# Side-chain substitutions in a nanobody designed against a DUF1918 protein

Target, a DUF1918 domain-containing protein from Halobacteria: MAEFSTGDTVRIDIPDETDPDHDSYHGGHGRIIDVVKGEITTITGEQIEEPRYRIRLSDGEELELPAHAIRPPIQ

Starting nanobody (VHH, 122 residues): QVQLVESGGGLVQAGASLRLSCAASGSAFNDPNAVLGWYRQAPGKQRELVAAIASADGTTNYADSVKGRFTISRDRAKNMVYLQMNSLKPEDTAVYYCNFALLGATLIRQSWGQGTQVTVSS

Structure prediction before any mutation:
């Protein structure tokens, strides 16, 4: 799996069309602003198996995604 | 987008109390998938979770360092979130941020306030 760092541009990959986030975000691009693990990643205190990434979109919206939902940008 | 405005920060002595307030706007504030919270960030450190309250059932979560001293609460009618901070210590010094997180199936949408400074002198 590709690993990403703060400052990287990434593409959002939510291919399941039944996912409510698909239509709004799939294929969009953002920039990684933080890499989050463990208690830091969840406001509910959940422990997670893989790192999550905090990204910022061009309109300023901030999202947190699991590693499997981001991909390298399309050139 | 939910807009968030914090208030109530200040300079206090160790052992004192402060109450932080967060005014939220937007219709999503009462979404059952929403989680409201407070984070803090001291200079040179990562932003860390302090307290959170789930919109659906009011379940709370606290960082170990603040358990027993801090209490998160909300007023649904006024779209307010509060953090009551008791027995303050110098290590609680930080900028405190209100956070709105909307939990989706895959991603979490997040909004942040501007921050309010809390400084605890020994």
């Amino acid at each position: 799996m590709a690993e990403f760092s703060t400052g990287d541009t990434v593409r959002i990959d939510i291919p399941d069309e039944t996912d409510p986030d698909h239509d709004s975000y799939h294929g969009g691009h953002g920039r990684i602003i933080d890499v989050v693990k463990g208690e830091i990643t969840t406001i509910t205190g959940e422990q997670i198996e893989e790192p999550r990434y905090r990204i910022r979109l061009s309109d300023g919206e901030e999202l947190e995604l699991p590693a499997h939902a981001i991909r390298p940008p399309i050139q | 987008q939910v807009q968030l405005v914090e208030s109530g920060g200040g300079l206090v002595q160790a052992g004192a109390s402060l109450r932080l307030s967060c005014a939220a706007s937007g219709s999503a504030f009462n979404d059952p998938n929403a989680v409201l919270g407070w984070y803090r960030q001291a200079p040179g450190k990562q932003r860390e979770l302090v307290a959170a309250i789930a919109s659906a059932d009011g379940t709370t979560n606290y960082a170990d360092s603040v358990k027993g001293r801090f209490t998160i609460s909300r007023d649904r009618a006024k779209n307010m979130v509060y953090l009551q901070m008791n027995s303050l210590k110098p290590e609680d010094t930080a900028v405190y941020y209100c956070n709105f997180a909307l939990l989706g199936a895959t991603l979490i949408r997040q909004s942040w306030g501007q921050g309010t400074q809390v400084t605890v002198s020994s």

The site on the target combined an acidic loop at D16 to D21, nearby I14 and helical Y25, a strand running from E61 to P66, and a second loop around I43. The nanobody's CDR3 lay along the strand, where I108 and Q110 made backbone hydrogen bonds with target E64 and E62. Nanobody V35, Y39, L49, A52 and A101 gathered around target I43. Residues are numbered sequentially along each chain, not by an antibody scheme.

All structures were computed, and every verdict on binding came from a prediction of the interface, not from a measurement. Each variant carried one substitution and was compared with the working design, the best one found up to that point.

1. A105->R, in CDR3, gave a better predicted binder. Alanine had only grazed target D19, P20 and D21. Arginine formed a salt bridge with D16, hydrogen-bonded to both the side chain and backbone of T18, and lay against D19. Its long, positively charged side chain apparently suited this acidic loop. Elsewhere, nanobody L107 gained contact with target I14 but lost a backbone hydrogen bond to D21, and nanobody Y39 lost touch with target I43. R105 was carried into the working design.

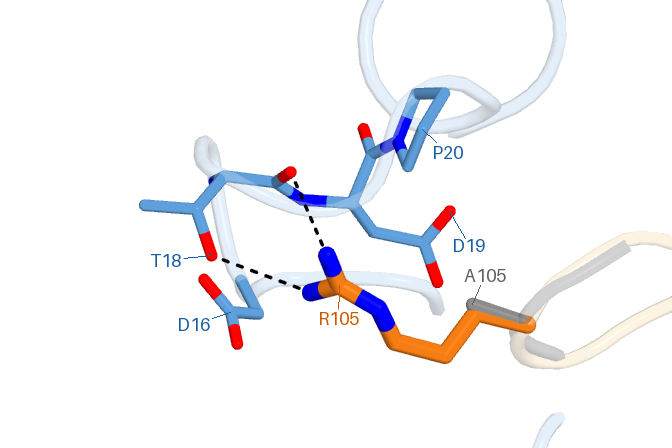
A105->R beside target D16, T18, D19 and P20, with the old side chain in gray, the new one in orange and target residues in blue. Only one of the repeated predictions is pictured each time, with dashes for its possible hydrogen bonds; a bond that most other predictions lack is treated as absent in the text.

2. T59->N, in CDR2, left predicted binding essentially unchanged. Neither threonine nor asparagine made a lasting contact with the target, so exchanging one small polar group for another probably had little to act on. T59 stayed.

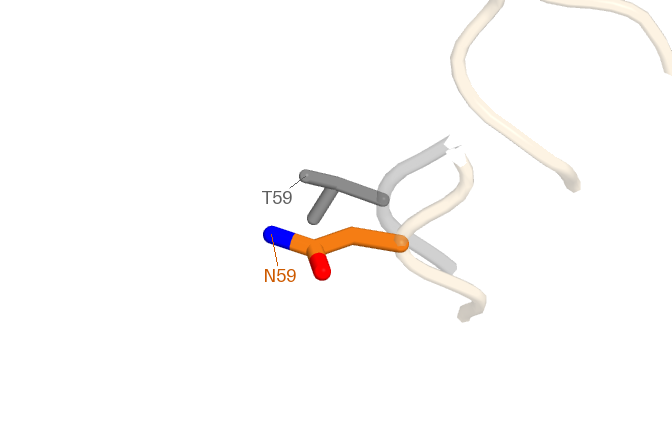
T59->N, with no target residue near enough to be drawn.

3. G58->D, also in CDR2, was expected neither to help nor to hurt. The glycine had no consistent partner on the target, and the aspartate found none. The added negative charge presumably sat too far from the acidic site to matter, and G58 was retained.

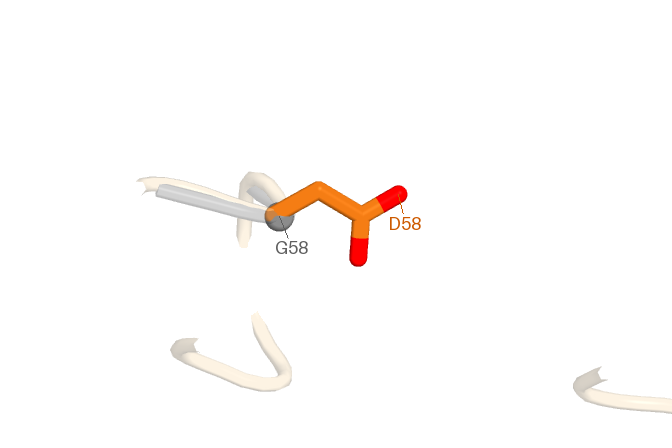
G58->D, with the old binder laid onto the new pose and no target residue close enough to show.

4. R109->S, in CDR3, was predicted to destabilize the complex severely. Arginine had formed a salt bridge with target E61, hydrogen-bonded to Y25 and rested against Y25 and L63. The serine variant could not be placed on the target with confidence. Being short and uncharged, serine probably could replace neither the charge pairing nor the packing.

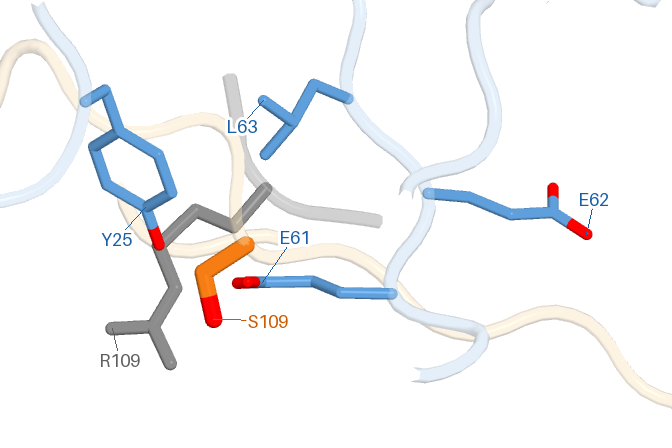
R109->S laid onto the earlier design's pose, with target Y25, E61, E62 and L63.

5. L107->Y made a much poorer predicted binder. This CDR3 leucine had nestled among target I14, D21, Y25, L63 and L65, a largely hydrophobic pocket. No reliable binding arrangement emerged with tyrosine, whose rigid ring and hydroxyl may have been too much for a space that fitted leucine.

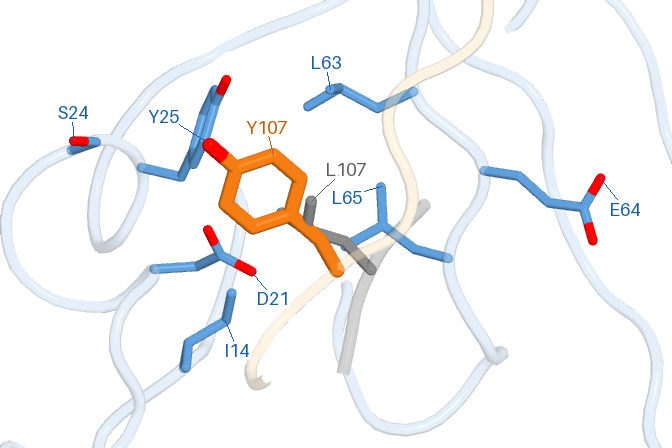
L107->Y laid onto the earlier design's pose, among target I14, D21, S24, Y25, L63, E64 and L65.

6. G104->A, in CDR3, was expected to hurt binding greatly. Glycine had made only glancing contact with target D21, yet adding one methyl group left the modelled placement uncertain. Lost contacts could hardly explain this. Glycine can adopt backbone angles that other residues disfavor, and the loop may have needed that freedom to present its neighboring side chains.

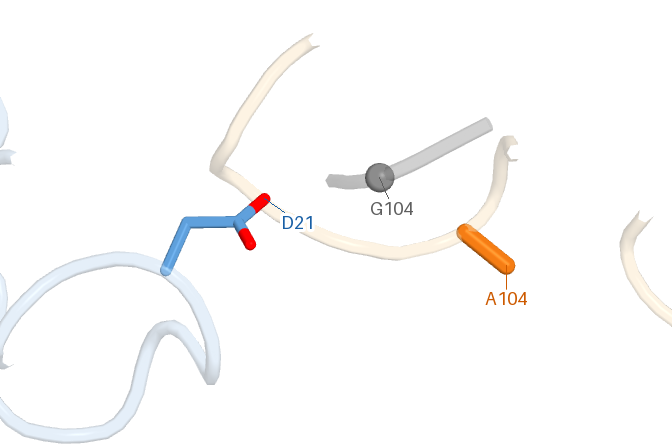
G104->A laid onto the earlier design's pose, next to target D21.

7. With L107->F, the nanobody became a far poorer predicted binder. Phenylalanine touched the same target residues as leucine: I14, D21, Y25, L63 and L65. However, nanobody L49 and A52 lost contact with target I43, and nanobody T106 with target P66. The larger ring may have entered the pocket only by shifting the rest of the binder. Since phenylalanine lacks tyrosine's hydroxyl, size or shape looked like the problem the two shared.

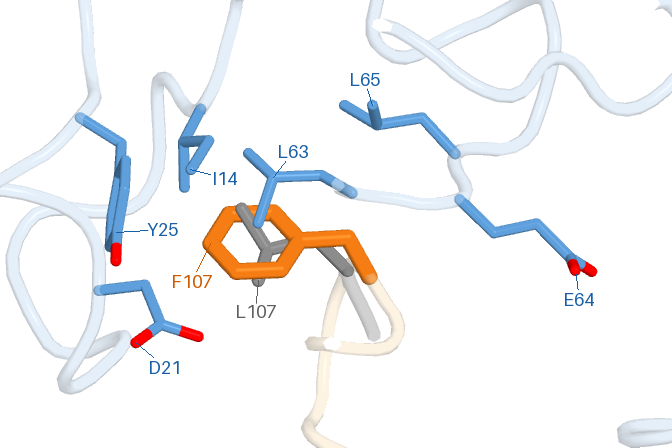
L107->F among target I14, D21, Y25, L63, E64 and L65.

8. G104->Y was predicted to destabilize the complex greatly. In place of glycine's faint contact with target D21, the variant offered no dependable interface to inspect. A large ring had fared badly just as a methyl group had, which suggested that having a side chain here at all was the difficulty.

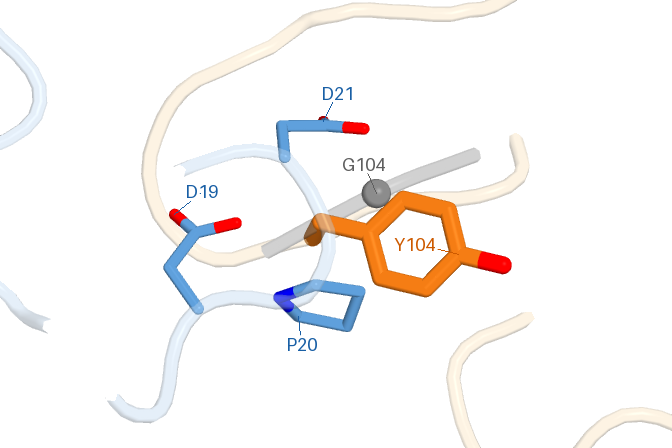
G104->Y near target D19, P20 and D21.

9. I108->Y, in CDR3, yielded a much poorer predicted binder. Isoleucine had paired backbone to backbone with target E64, whereas the tyrosine variant had no trustworthy pose. Tyrosine has the same backbone groups, so the old contact did not explain the loss. The ring may have disturbed the way the two chains lay together.

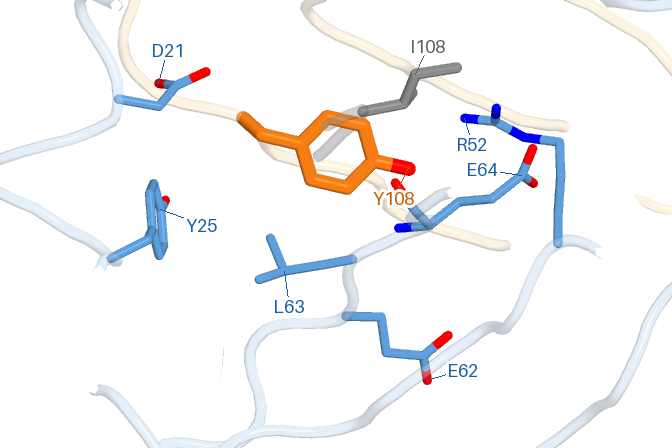
I108->Y laid onto the earlier design's pose, with target D21, Y25, R52, E62, L63 and E64.

10. R109->D was expected to hurt badly. It removed the arginine that had engaged target Y25, E61 and L63, and the resulting complex could not be modelled with confidence. Aspartate would have brought a negative charge toward E61. Neutral serine had also done very poorly, though, so the loss of arginine may have been enough without any repulsion.

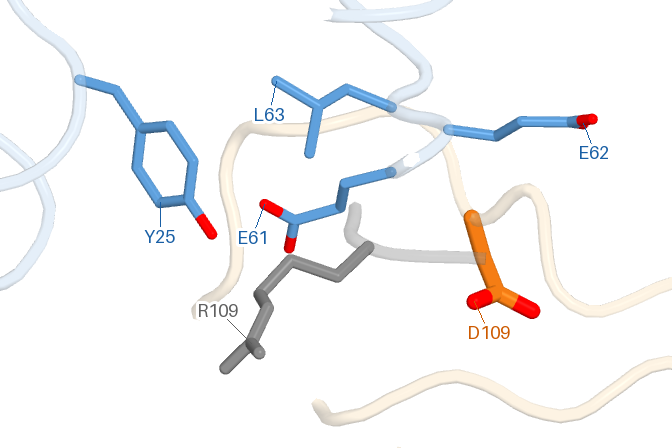
R109->D laid onto the earlier design's pose, facing target Y25, E61, E62 and L63.

11. R105->D produced a poorer predicted binder. The salt bridge to target D16 and the hydrogen bonds to T18 disappeared. Aspartate instead leaned on P20, with its charge close to the like charge of D19, and nanobody L107 lost contact with target I14. Together with the earlier gain over alanine, this supported the idea that the acidic loop favored a long, positive partner. R105 remained.

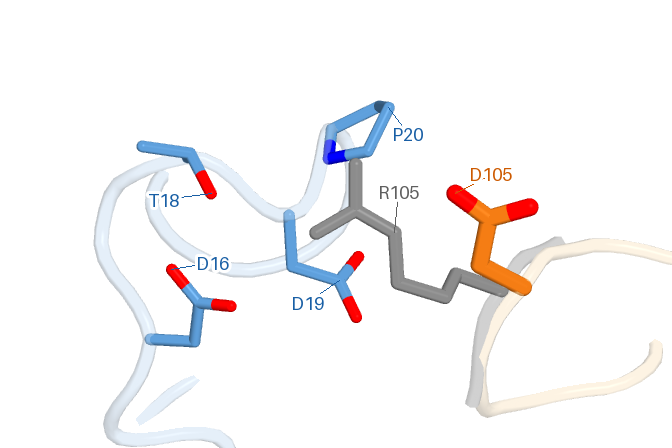
R105->D beside target D16, T18, D19 and P20.

12. L107->T was predicted to destabilize the complex, though less than the aromatic replacements had. Threonine still touched target D21, Y25, L63 and L65, and hydrogen-bonded to D21 through both its side chain and backbone, but it no longer reached I14. Nanobody R105 and T106 also gained backbone hydrogen bonds to D21, while R105 lost its bond to the backbone of target T18. The new polar contacts apparently could not make up for a less completely filled hydrophobic pocket.

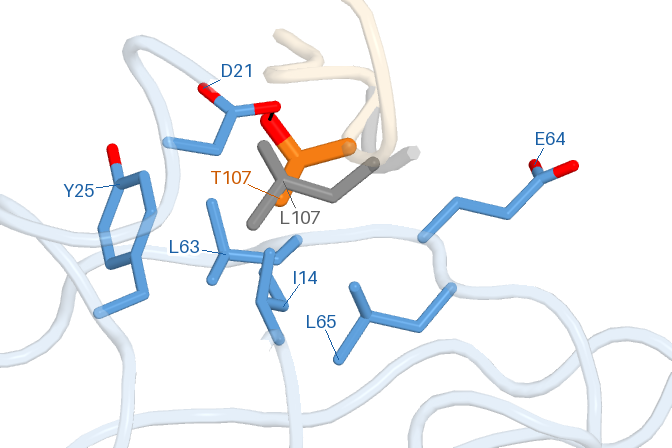
L107->T among target I14, D21, Y25, L63, E64 and L65.

13. L103->Q, in CDR3, was expected to hurt considerably. Leucine had rested on target T44, whereas glutamine held no stable contact. Nanobody Y39 regained its contact with target I43, but this did not rescue the variant. The penalty was large for the visible change, so the nonpolar leucine may also have supported the shape of CDR3.

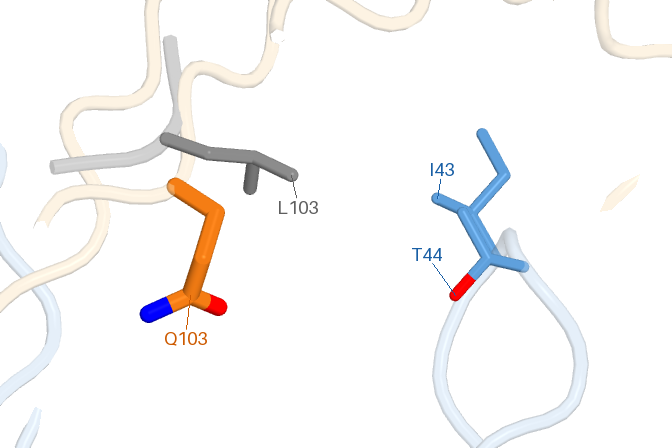
L103->Q near target I43 and T44.

14. Q110->Y, in CDR3, was predicted to stabilize the complex. Glutamine had contributed only a backbone pairing with target E62. Tyrosine preserved that pairing, lay against R54, E62 and E64, and added a hydrogen bond to E64. An aromatic ring can rest on the aliphatic stems of charged side chains while its hydroxyl meets a carboxylate, which plausibly accounted for the gain. Y110 joined R105 in the working design.

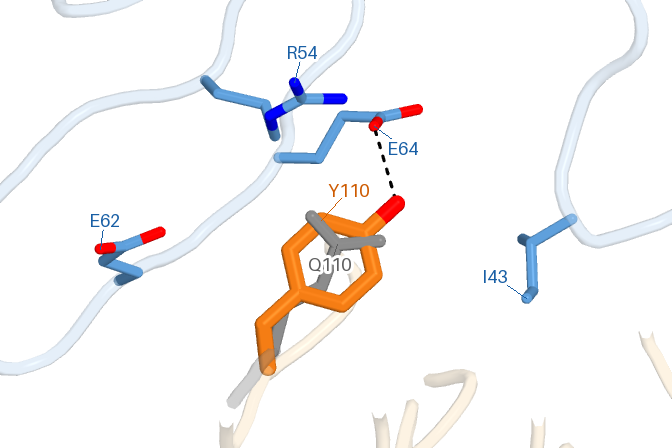
Q110->Y with target I43, R54, E62 and E64.

15. L107->P left a far poorer predicted binder. Leucine had filled the pocket lined by target I14, D21, Y25, L63 and L65, and no convincing complex was obtained with proline. Its short ring would reach less deeply and would constrain the backbone just ahead of the strand pairing. Either effect could have contributed.

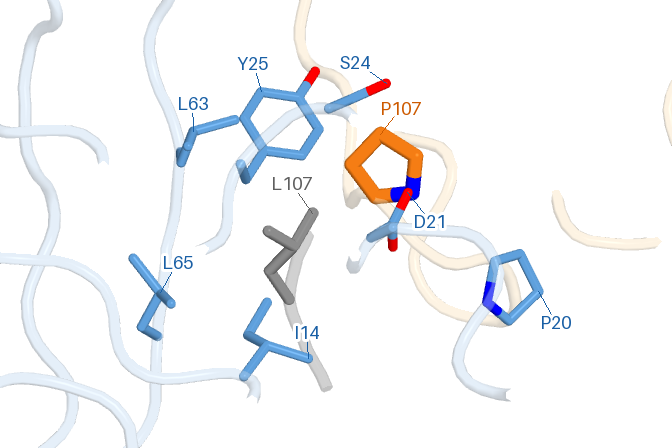
L107->P laid onto the earlier design's pose, with target I14, P20, D21, S24, Y25, L63 and L65.

16. G104->I was predicted to destabilize the complex strongly. Isoleucine pressed against target D21, which glycine had scarcely reached. Nanobody L107 recovered a backbone hydrogen bond to D21 but lost contact with target I14. As with alanine and tyrosine, a side chain here may have distorted the loop, in this case altering how L107 sat in its pocket.

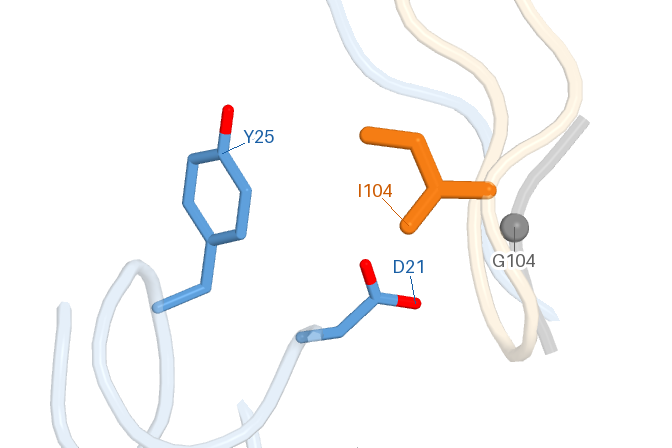
G104->I next to target D21 and Y25.

17. I108->L was expected to hurt binding. In the working design, isoleucine both paired with the backbone of target E64 and packed against that residue. Leucine did the same, so the contacts did not account for the difference. Isoleucine branches at its beta carbon and favors extended strand conformations, and that shape, absent from both leucine and tyrosine, may have mattered. I108 was kept.

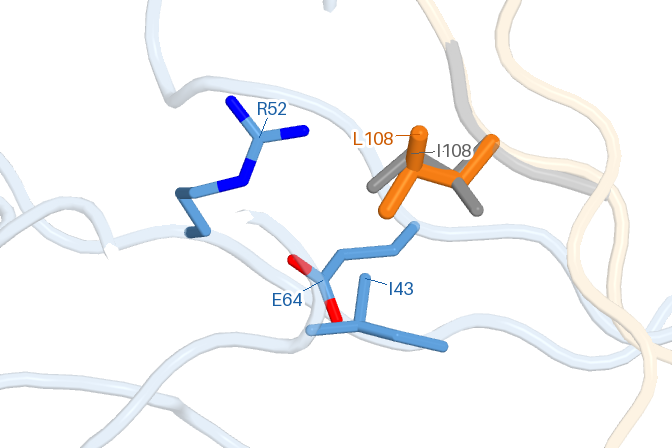
I108->L with target I43, R52 and E64.

The best design overall carried A105->R and Q110->Y. It was a far better predicted binder than the starting nanobody, although confidence in its modelled interface was only moderate.

Final sequence: QVQLVESGGGLVQAGASLRLSCAASGSAFNDPNAVLGWYRQAPGKQRELVAAIASADGTTNYADSVKGRFTISRDRAKNMVYLQMNSLKPEDTAVYYCNFALLGRTLIRYSWGQGTQVTVSS

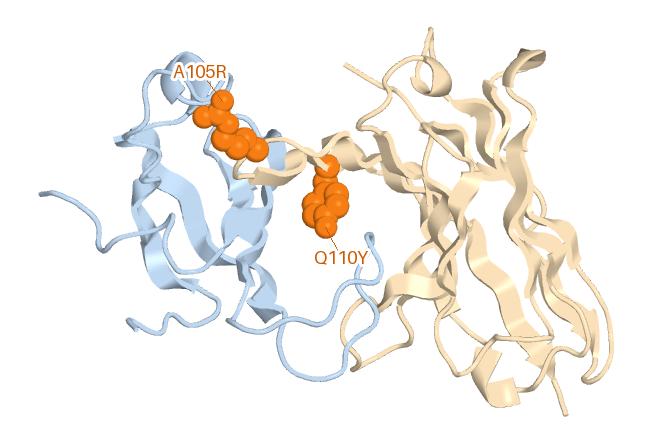
The whole final complex, with the target in pale blue, the nanobody in pale orange and the side chains that differ from the start as orange spheres.

For this target, the predictions favored a CDR3 that paired with the strand at E62 and E64 and matched each neighboring patch with its own side chain. Arginine was preferred at nanobody position 105, facing target D16 and T18, and at 109, facing target E61 and Y25. Leucine at 107 best suited the pocket of target I14, Y25, L63 and L65, while tyrosine at 110 covered target R54, E62 and E64. The models also favored leucine at 103 against target T44, glycine at 104 and isoleucine at 108. In the final model, nanobody V35, Y39, L49 and A52 surrounded target I43, T106 hydrogen-bonded to target D19, and W112 to target E62, but none of these positions was varied.

The predictions argued against aspartate at 105 or 109, serine at 109, and aromatic, small polar or proline residues at 107. They also disfavored glutamine at 103, every side chain tried at 104, and leucine or tyrosine at 108. The substitutions at CDR2 positions 58 and 59, which made no lasting contact with the target, had little predicted effect.